# Antibody mutations at the loop and strand surface of a trigger factor domain

The surface covered by the binder consisted of two loops rich in acidic residues and the neighbouring strands, which carried mostly small polar side chains. It belonged to the FKBP-type PPIase domain of trigger factor from Salinispora arenicola, and the binder was an antibody Fv. All structures and effects on binding described here were estimates from structure prediction, and none was measured.

Target sequence: GDFVQIDLNATVDGEEVPGGSASNLSHEVGSKQLLPGLDEAVVGLAAGASTTFTTQLVGGDHAGRDAEVSVTVRTVKEKELP

Starting antibody: VH: QVQLQQSDAELVKPGASVKISCKASGYTSNFYYIHWVKQKPEQGLEWIGYIFIESGRTKYNEKFKGKATLTADKSSSTAYMQLNSLTSEDSAVYFCKMNKGSYWGQGTTLTVSS VL: DIVMTQSQKFMSTSLGNRVSVTCKASQNVGSYLAWFQQKPGQSPKTLIYSASNRNSGVPDRFTGSGSGTDFTLTINNVQSEDLAEYFCQQNYEGPLTFGGGTKLEIK

Here is the predicted structure of the unmutated complex.
């Protein structure tokens, strides 16, 4: 439900994946958008916290490869209800 | 501005060990990799391995297993490479490189001489 | 191990010319290819990552192209400060291997 502003960085063998970095993305926790494993990785993280998870890349040069993704939560915004 | 600062040049005898450091400054996260690269005079570059600073997880080029040991102190944002059982073949300049932003250290010259 | 071959070890050119440094991988590395510049007595500097993306601060006269096994670094309008050795590196799979280097001389 909550929205997080996140930075993502995907690597394979300790080097950045082509096109695998994004900054200041807005993501709704639980939406299962962006990447497999992202929601599980960000559950319970506070602003400024970071973690890593492994996911399989799809599409492009990277299809089928496992990548290590670093995610940093910049801010957490609670979902507002009318 | 990210900077990687390596320890000073070393002159050592065969059979000794040396520990080279690489301190990152200007970067506020421990979620990055430090790669180590060897360059012998007038020769190409060889990848030694990497370490992920947050966890200490490493991967080595098979050629350097047993020669190099990579460690890190995340509280000081410093990576270390220990080289054991030194021979003249280990004389080289050693570089550290951060994956993010592709910053390089200034290099540490190791001379192994009797 | 993936072997990276730079068949030209030495190249000479004149100011303002266009030069191309080539790099061939022994197997498909997709676009997992970087180019480095190393000036005499200095550490390497990253020019190109992901085959074609210029690193921050790198002049637009440097361009990377290619994918798979055949890669090219092109330097347009060569300047005197481009005197350096140029290396490619694949980062598709470990061990991360470098090409043998191409030294560029400017006459």

Residues were numbered sequentially along each chain, without a standard antibody scheme. Each trial was made on, and compared with, the best design so far, called the template. The first template was the starting antibody, which could not be placed on the target with confidence.

## Heavy-chain CDR2 and light-chain CDR3

Trial 1 changed heavy-chain Arg57 to Trp in CDR2, exchanging a flexible cation for a large aromatic ring. With the starting pose uncertain, the arginine had no assignable partner. The variant ranked lower. Its placement was also uncertain, so no contact could explain the result.

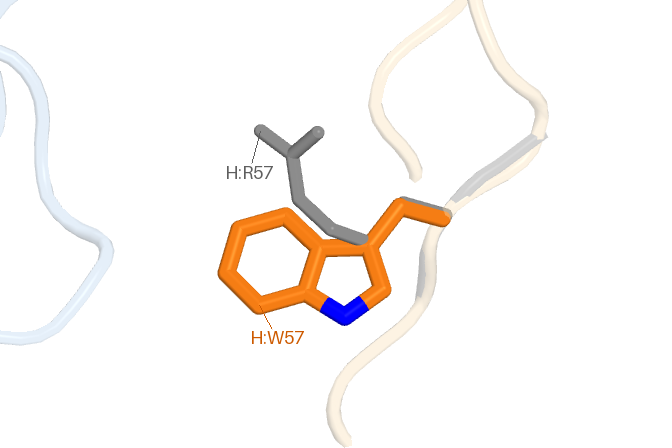
Heavy-chain Arg57 to Trp, with the old binder laid onto the new pose and no target residue near enough to draw; close-ups show the old side chain in gray, the new one in orange and target residues in blue. In every panel, a dashed line is a polar contact in that particular model; the text goes by what most predictions agree on, which may be fewer bonds.

Trial 2 combined heavy-chain Lys59 to Asn in CDR2 with light-chain Tyr92 to Gln in CDR3. Neither original residue had known contacts. The pair underperformed in silico, and the pose remained unresolved. A positive charge and an aromatic ring had been removed together, so their effects could not be separated.

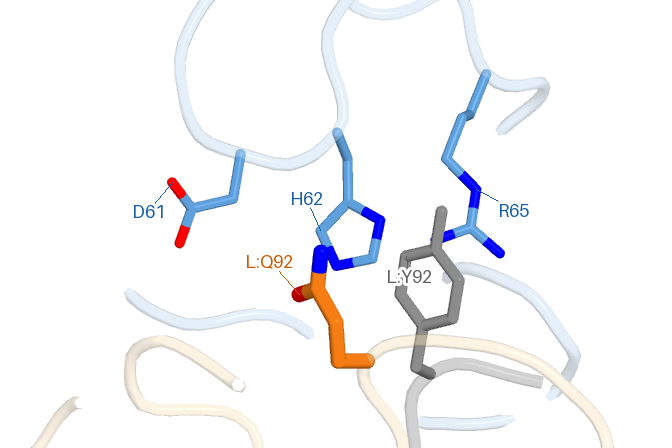
Light-chain Tyr92 to Gln, shown with target Asp61, His62 and Arg65.

Trial 3 paired heavy-chain Tyr50 to Phe in CDR2 with light-chain Tyr92 to Glu, again at positions without established partners. Predicted binding was reduced, and no reliable pose emerged. Adding a carboxylate might have been unfavourable near an acidic surface, but the lost hydroxyl at position 50 could equally have been responsible.

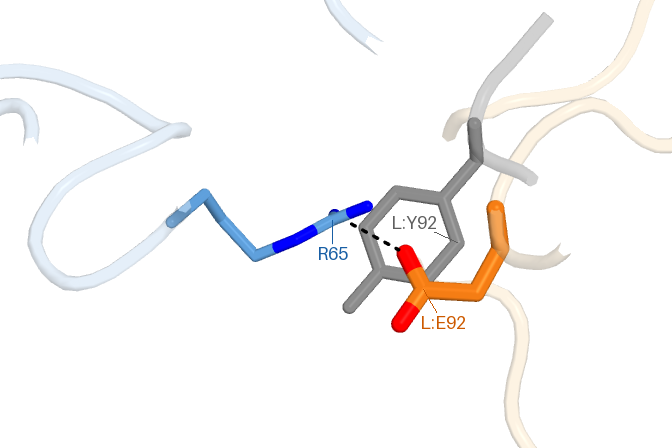
Light-chain Tyr92 to Glu, shown with target Arg65.

Trial 4 changed heavy-chain Tyr50 to Trp alone, with the tyrosine's contacts still undefined. This variant outperformed the starting antibody in silico and became the template. The antibody now had a credible pose, in which Trp50 lay against target Asp13 and Gly14 and hydrogen-bonded to the Asp13 backbone. Glycine leaves the backbone exposed, and in this sequence a broad ring bearing a hydrogen-bond donor may have helped the antibody settle onto it.

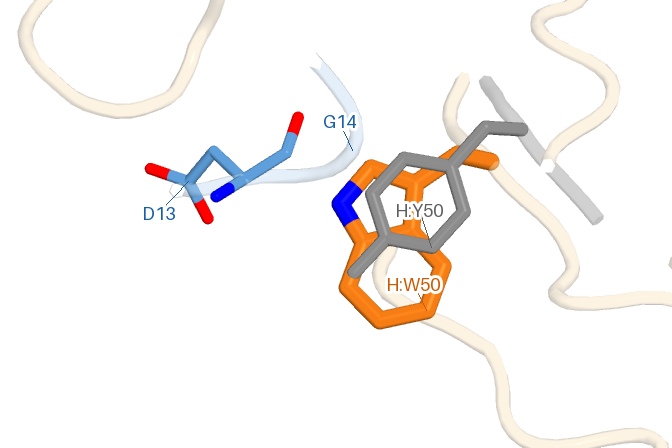
Heavy-chain Tyr50 to Trp, shown with target Asp13 and Gly14.

## Aromatic residues facing the strands

Trial 5 changed heavy-chain Tyr33 to Phe in CDR1. The tyrosine had hydrogen-bonded to target Thr11 and rested against Thr11 and Gly14. The mutant ranked lower and could no longer be docked reliably. Because only the hydroxyl had been removed, its bond to Thr11 probably helped to fix the antibody's position.

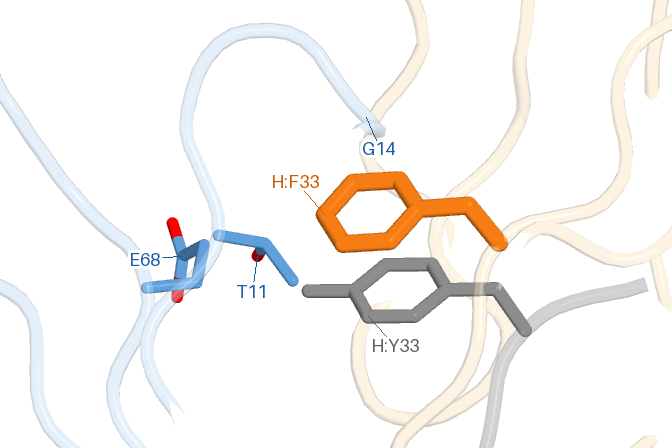
Heavy-chain Tyr33 to Phe, shown with target Thr11, Gly14 and Glu68.

Trial 6 changed heavy-chain Phe52 to Met in CDR2, where the ring had lain against target Thr52. Predicted binding was reduced, and the pose again became uncertain. Methionine is also hydrophobic, but its flexible chain may have covered the strand less well than a flat, rigid ring.

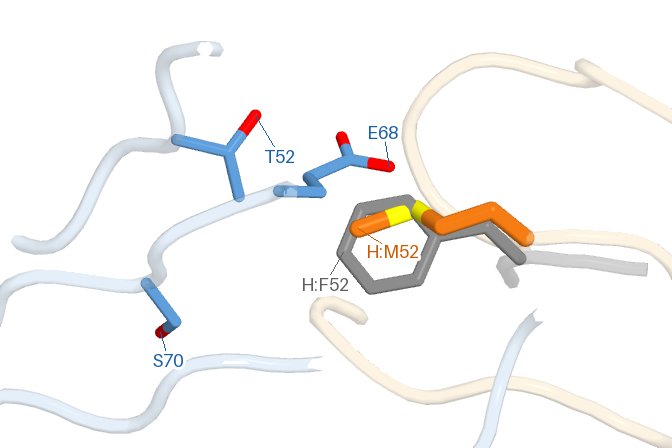
Heavy-chain Phe52 to Met, shown with target Thr52, Glu68 and Ser70.

## The Asp13 loop and its flanks

Trial 7 combined heavy-chain Arg57 to Lys with light-chain Leu96 to His in CDR3. Arg57 had formed a salt bridge with target Glu68, while Leu96 had only grazed target Asp13 and Glu15. Predicted binding improved, and both mutations were carried into the template.

Lys57 had no persistent partner, whereas His96 sat against target Asp13 and hydrogen-bonded to it. Heavy-chain Trp50 also gained a hydrogen bond to Asp13, and heavy-chain Asn99 gained one to target Glu16. A polar ring plausibly suited this acidic loop better than leucine, although neither mutation was tested alone and the credit could not be assigned.

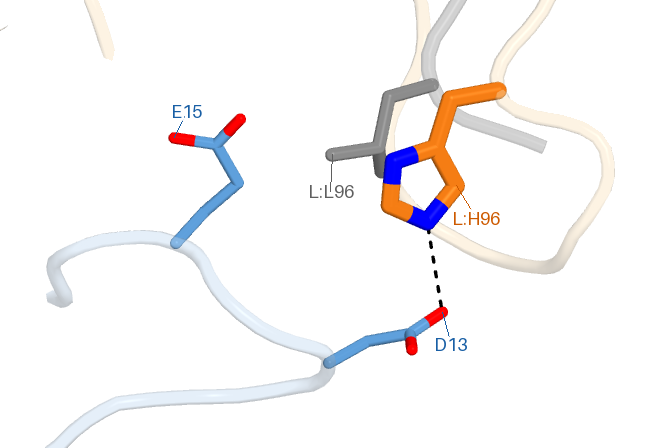
Light-chain Leu96 to His, shown with target Asp13 and Glu15.

Trial 8 combined heavy-chain His35 to Arg with light-chain Tyr32 to His, each in CDR1 of its chain. His35 had fitted against target Gly14 and Glu15, hydrogen-bonding to the backbone of the former and to the latter. Tyr32 had touched target Val12 and His62, with a hydrogen bond to His62. The double mutant ranked far lower, and its placement became unreliable. Sites facing both target loops had been altered at once, so either change might have unseated it.

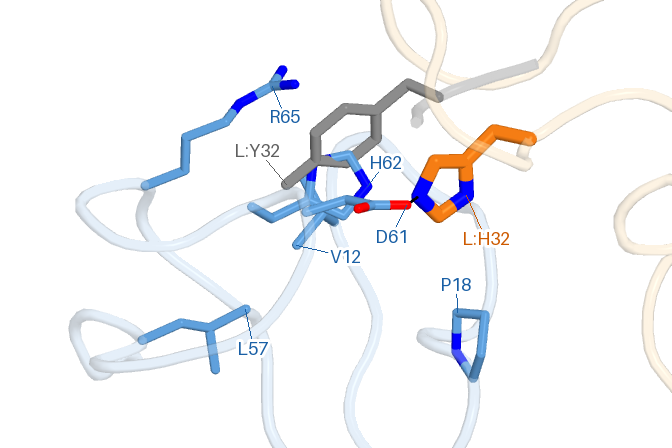
Light-chain Tyr32 to His, shown with target Val12, Pro18, Asp61, His62 and Arg65.

Trial 9 changed only light-chain Tyr32 to Arg, replacing the ring that spanned target Val12 and His62. It underperformed the template in silico. Arg32 kept the contact and hydrogen bond with His62 and added hydrogen bonds to the backbone of target Val12 and Glu16, but it no longer packed against Val12. Light-chain Tyr92 gained contact with His62, while light-chain Ser50 lost target Pro18. The added polar bonds apparently did not make up for the fit of the tyrosine between the loops.

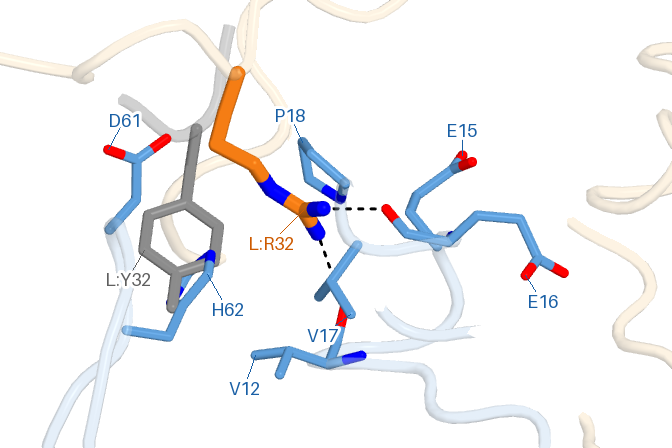
Light-chain Tyr32 to Arg, shown with target residues including Val12, Glu16, Pro18 and His62.

Trial 10 changed light-chain Gly94 to Tyr in CDR3, where the glycine had made only marginal contact with target Asp13. The resulting design ranked lower. Tyr94 met Asp13 and hydrogen-bonded to it, but heavy-chain Lys59 lost its contact and salt bridge with that residue, and heavy-chain Trp50 lost a hydrogen bond to it. The bulky ring seemed to have displaced better partners from an aspartate that was already well surrounded.

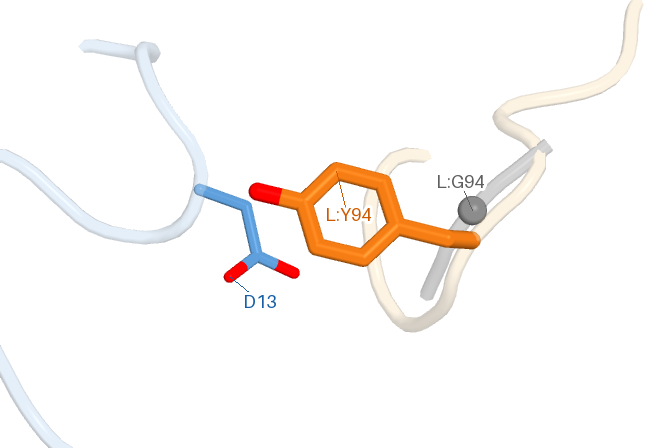
Light-chain Gly94 to Tyr, shown with target Asp13.

Trial 11 changed heavy-chain Lys100 to Tyr in CDR3. The lysine had just brushed target Asn9 and Glu16. Predicted binding was reduced. Although Tyr100 lay against Glu16, light-chain Ser31 lost its hydrogen bond to target Asp61, and light-chain Tyr32 exchanged target Val12 for Pro18. This suggested a shift of the light chain, and removing a positive charge near Glu16 may have added to the cost.

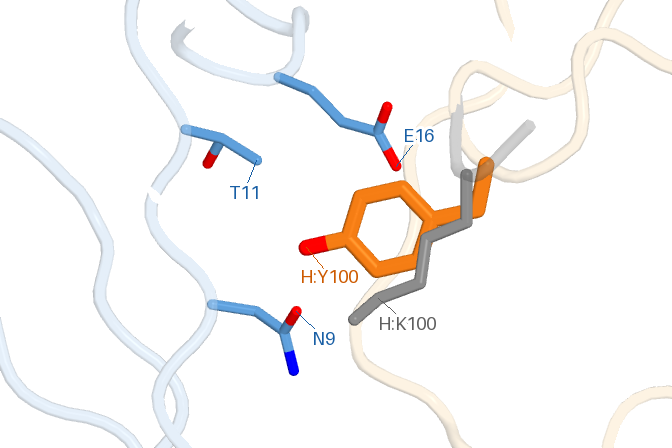
Heavy-chain Lys100 to Tyr, shown with target Asn9, Thr11 and Glu16.

Trial 12 returned heavy-chain Trp50 to Tyr. The tryptophan had covered target Asp13 and Gly14 and hydrogen-bonded to both the side chain and the backbone of Asp13. Predicted binding was essentially unchanged, and the template kept Trp50. Tyr50 preserved the packing and the side-chain bond, losing only the backbone bond. The advantage seen in trial 4 therefore appeared to depend on context, perhaps because light-chain His96 now helped to hold Asp13.

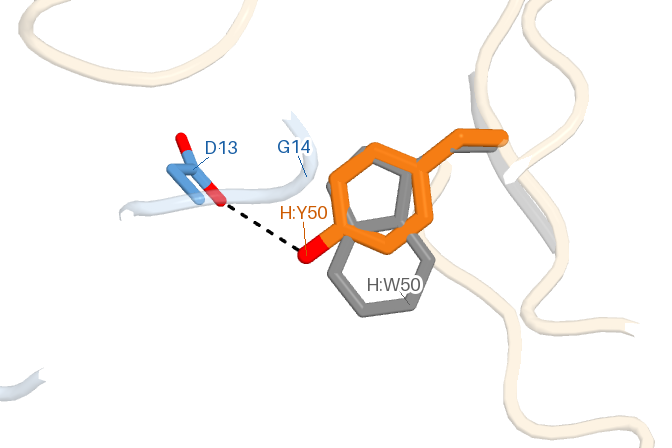
Heavy-chain Trp50 to Tyr, shown with target Asp13 and Gly14.

Trial 13 changed heavy-chain His35 to Lys, removing the ring that had contacted and hydrogen-bonded to target Gly14 and Glu15. The variant underperformed in silico by a wide margin. Lys35 touched Glu15 and formed a salt bridge with it, but no longer engaged Gly14. Heavy-chain Lys97 lost its own salt bridge with Glu15, heavy-chain Asn99 lost its bond to target Glu16, and light-chain Tyr32 moved from target Val12 to Pro18.

The new salt bridge had thus only replaced an existing one. Taken with the arginine variant in trial 8, the result suggested that position 35 needed the compact shape and hydrogen bonding of histidine more than a long cation.

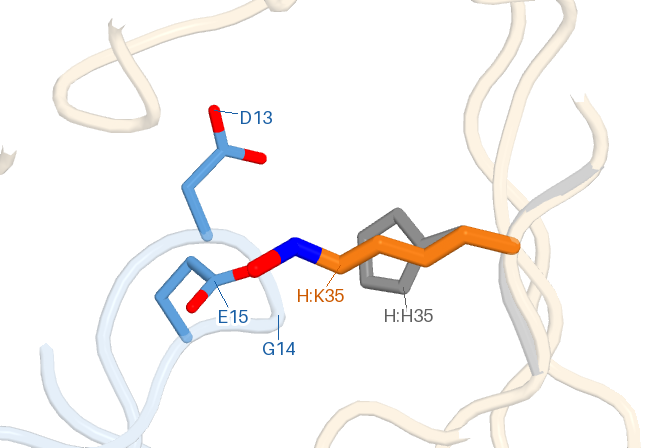
Heavy-chain His35 to Lys, shown with target Asp13, Gly14 and Glu15.

Trial 14 changed heavy-chain Asn99 to Thr in CDR3, where the amide had hydrogen-bonded to target Glu16. This design ranked below the template. Thr99 bonded to the target Gly14 backbone instead, and light-chain His96 gained a bond to the target Asp13 backbone. However, the salt bridge between heavy-chain Lys97 and target Glu15 disappeared. Light-chain Tyr32 traded target Val12 for Pro18, and light-chain Tyr92 traded target Arg65 for His62. The shorter, branched side chain probably could not reach Glu16 and allowed the interface to rearrange.

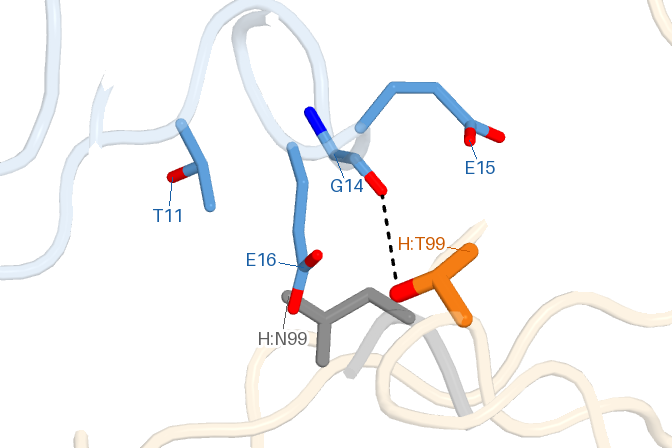
Heavy-chain Asn99 to Thr, shown with target Thr11, Gly14, Glu15 and Glu16.

## The Asp61 loop and heavy-chain position 50

Trial 15 changed light-chain Gly30 to Arg in CDR1. The glycine had been only in glancing contact with target Asp61. The mutant ranked higher and became the template. Arg30 lay along Asp61 and hydrogen-bonded to the backbone of target Asp61 and Ala63, with no contacts lost elsewhere. Its length and hydrogen-bond donors likely let it reach unused backbone carbonyls, and its charge may have suited the acidic loop even without a salt bridge.

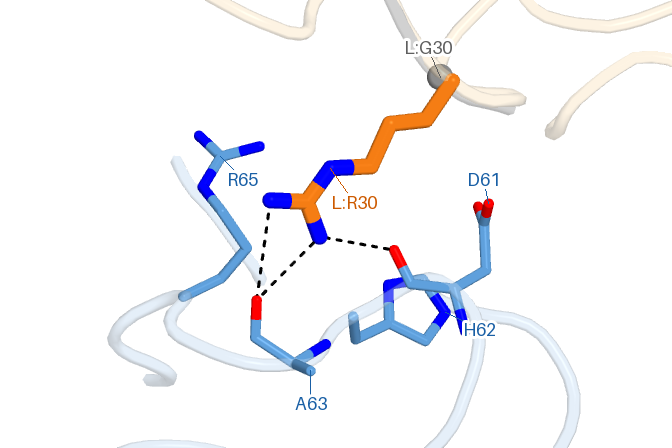
Light-chain Gly30 to Arg, shown with target Asp61, His62, Ala63 and Arg65.

Trial 16 combined heavy-chain Trp50 to His with light-chain Arg30 to Tyr. Trp50 had covered target Asp13 and Gly14 and hydrogen-bonded to Asp13, while Arg30 had held the backbone of target Asp61 and Ala63. Predicted binding was greatly reduced. His50 reproduced the contacts of the tryptophan, whereas Tyr30 still touched Asp61 but made neither backbone bond. This pointed to position 30, although a cost from the smaller ring at position 50 could not be excluded.

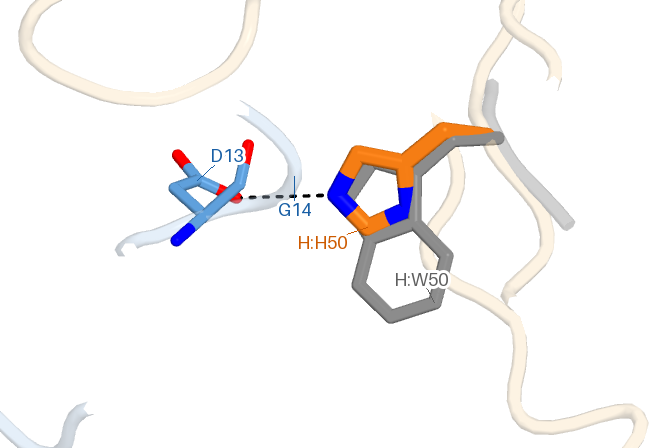
Heavy-chain Trp50 to His, shown with target Asp13 and Gly14.

## The interface as a whole

The best design was the template from trial 15, carrying heavy-chain Tyr50 to Trp and Arg57 to Lys, and light-chain Gly30 to Arg and Leu96 to His. It ranked far higher than the starting antibody, although its predicted interface was only moderately confident.

Final antibody: VH: QVQLQQSDAELVKPGASVKISCKASGYTSNFYYIHWVKQKPEQGLEWIGWIFIESGKTKYNEKFKGKATLTADKSSSTAYMQLNSLTSEDSAVYFCKMNKGSYWGQGTTLTVSS VL: DIVMTQSQKFMSTSLGNRVSVTCKASQNVRSYLAWFQQKPGQSPKTLIYSASNRNSGVPDRFTGSGSGTDFTLTINNVQSEDLAEYFCQQNYEGPHTFGGGTKLEIK

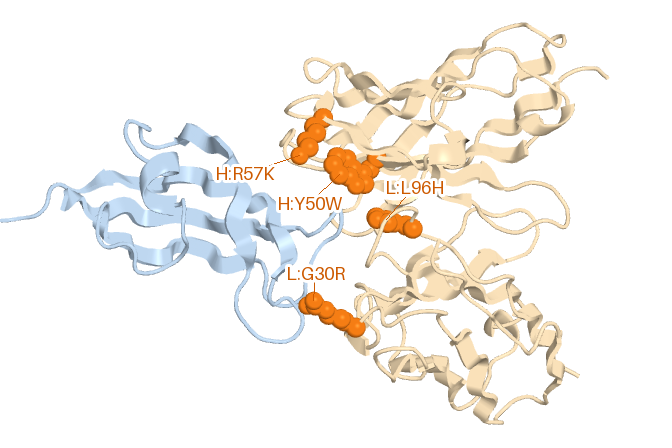
The final complex, with the target in pale blue, the binder in pale orange and side chains that differ from the start as orange spheres.

The predictions favoured surrounding the target's Asp13 loop with polar rings and suitably placed cations. Target Asp13 was held by heavy-chain Lys59, light-chain His96 and an aromatic hydrogen-bond donor at heavy-chain position 50, where Trp and Tyr became comparable. Target Gly14 and Glu15 called for the compact heavy-chain His35, with heavy-chain Lys97 supplying the salt bridge to Glu15.

On the strands, the models preferred the hydroxyl of heavy-chain Tyr33 at target Thr11 and the ring of heavy-chain Phe52 at target Thr52, beside the untested heavy-chain Phe31. At the Asp61 loop, they favoured light-chain Arg30 for backbone hydrogen bonds and light-chain Tyr32 for spanning target His62 and Val12. Light-chain Ser31 and Tyr92 completed that side at target Asp61 and Arg65.

The predictions disfavoured long cations at heavy-chain position 35, bulk at light-chain position 94, and the tested replacements of heavy-chain Asn99 and Lys100. Above all, they favoured adding contacts at a lightly used edge and avoiding new ones that displaced existing partners.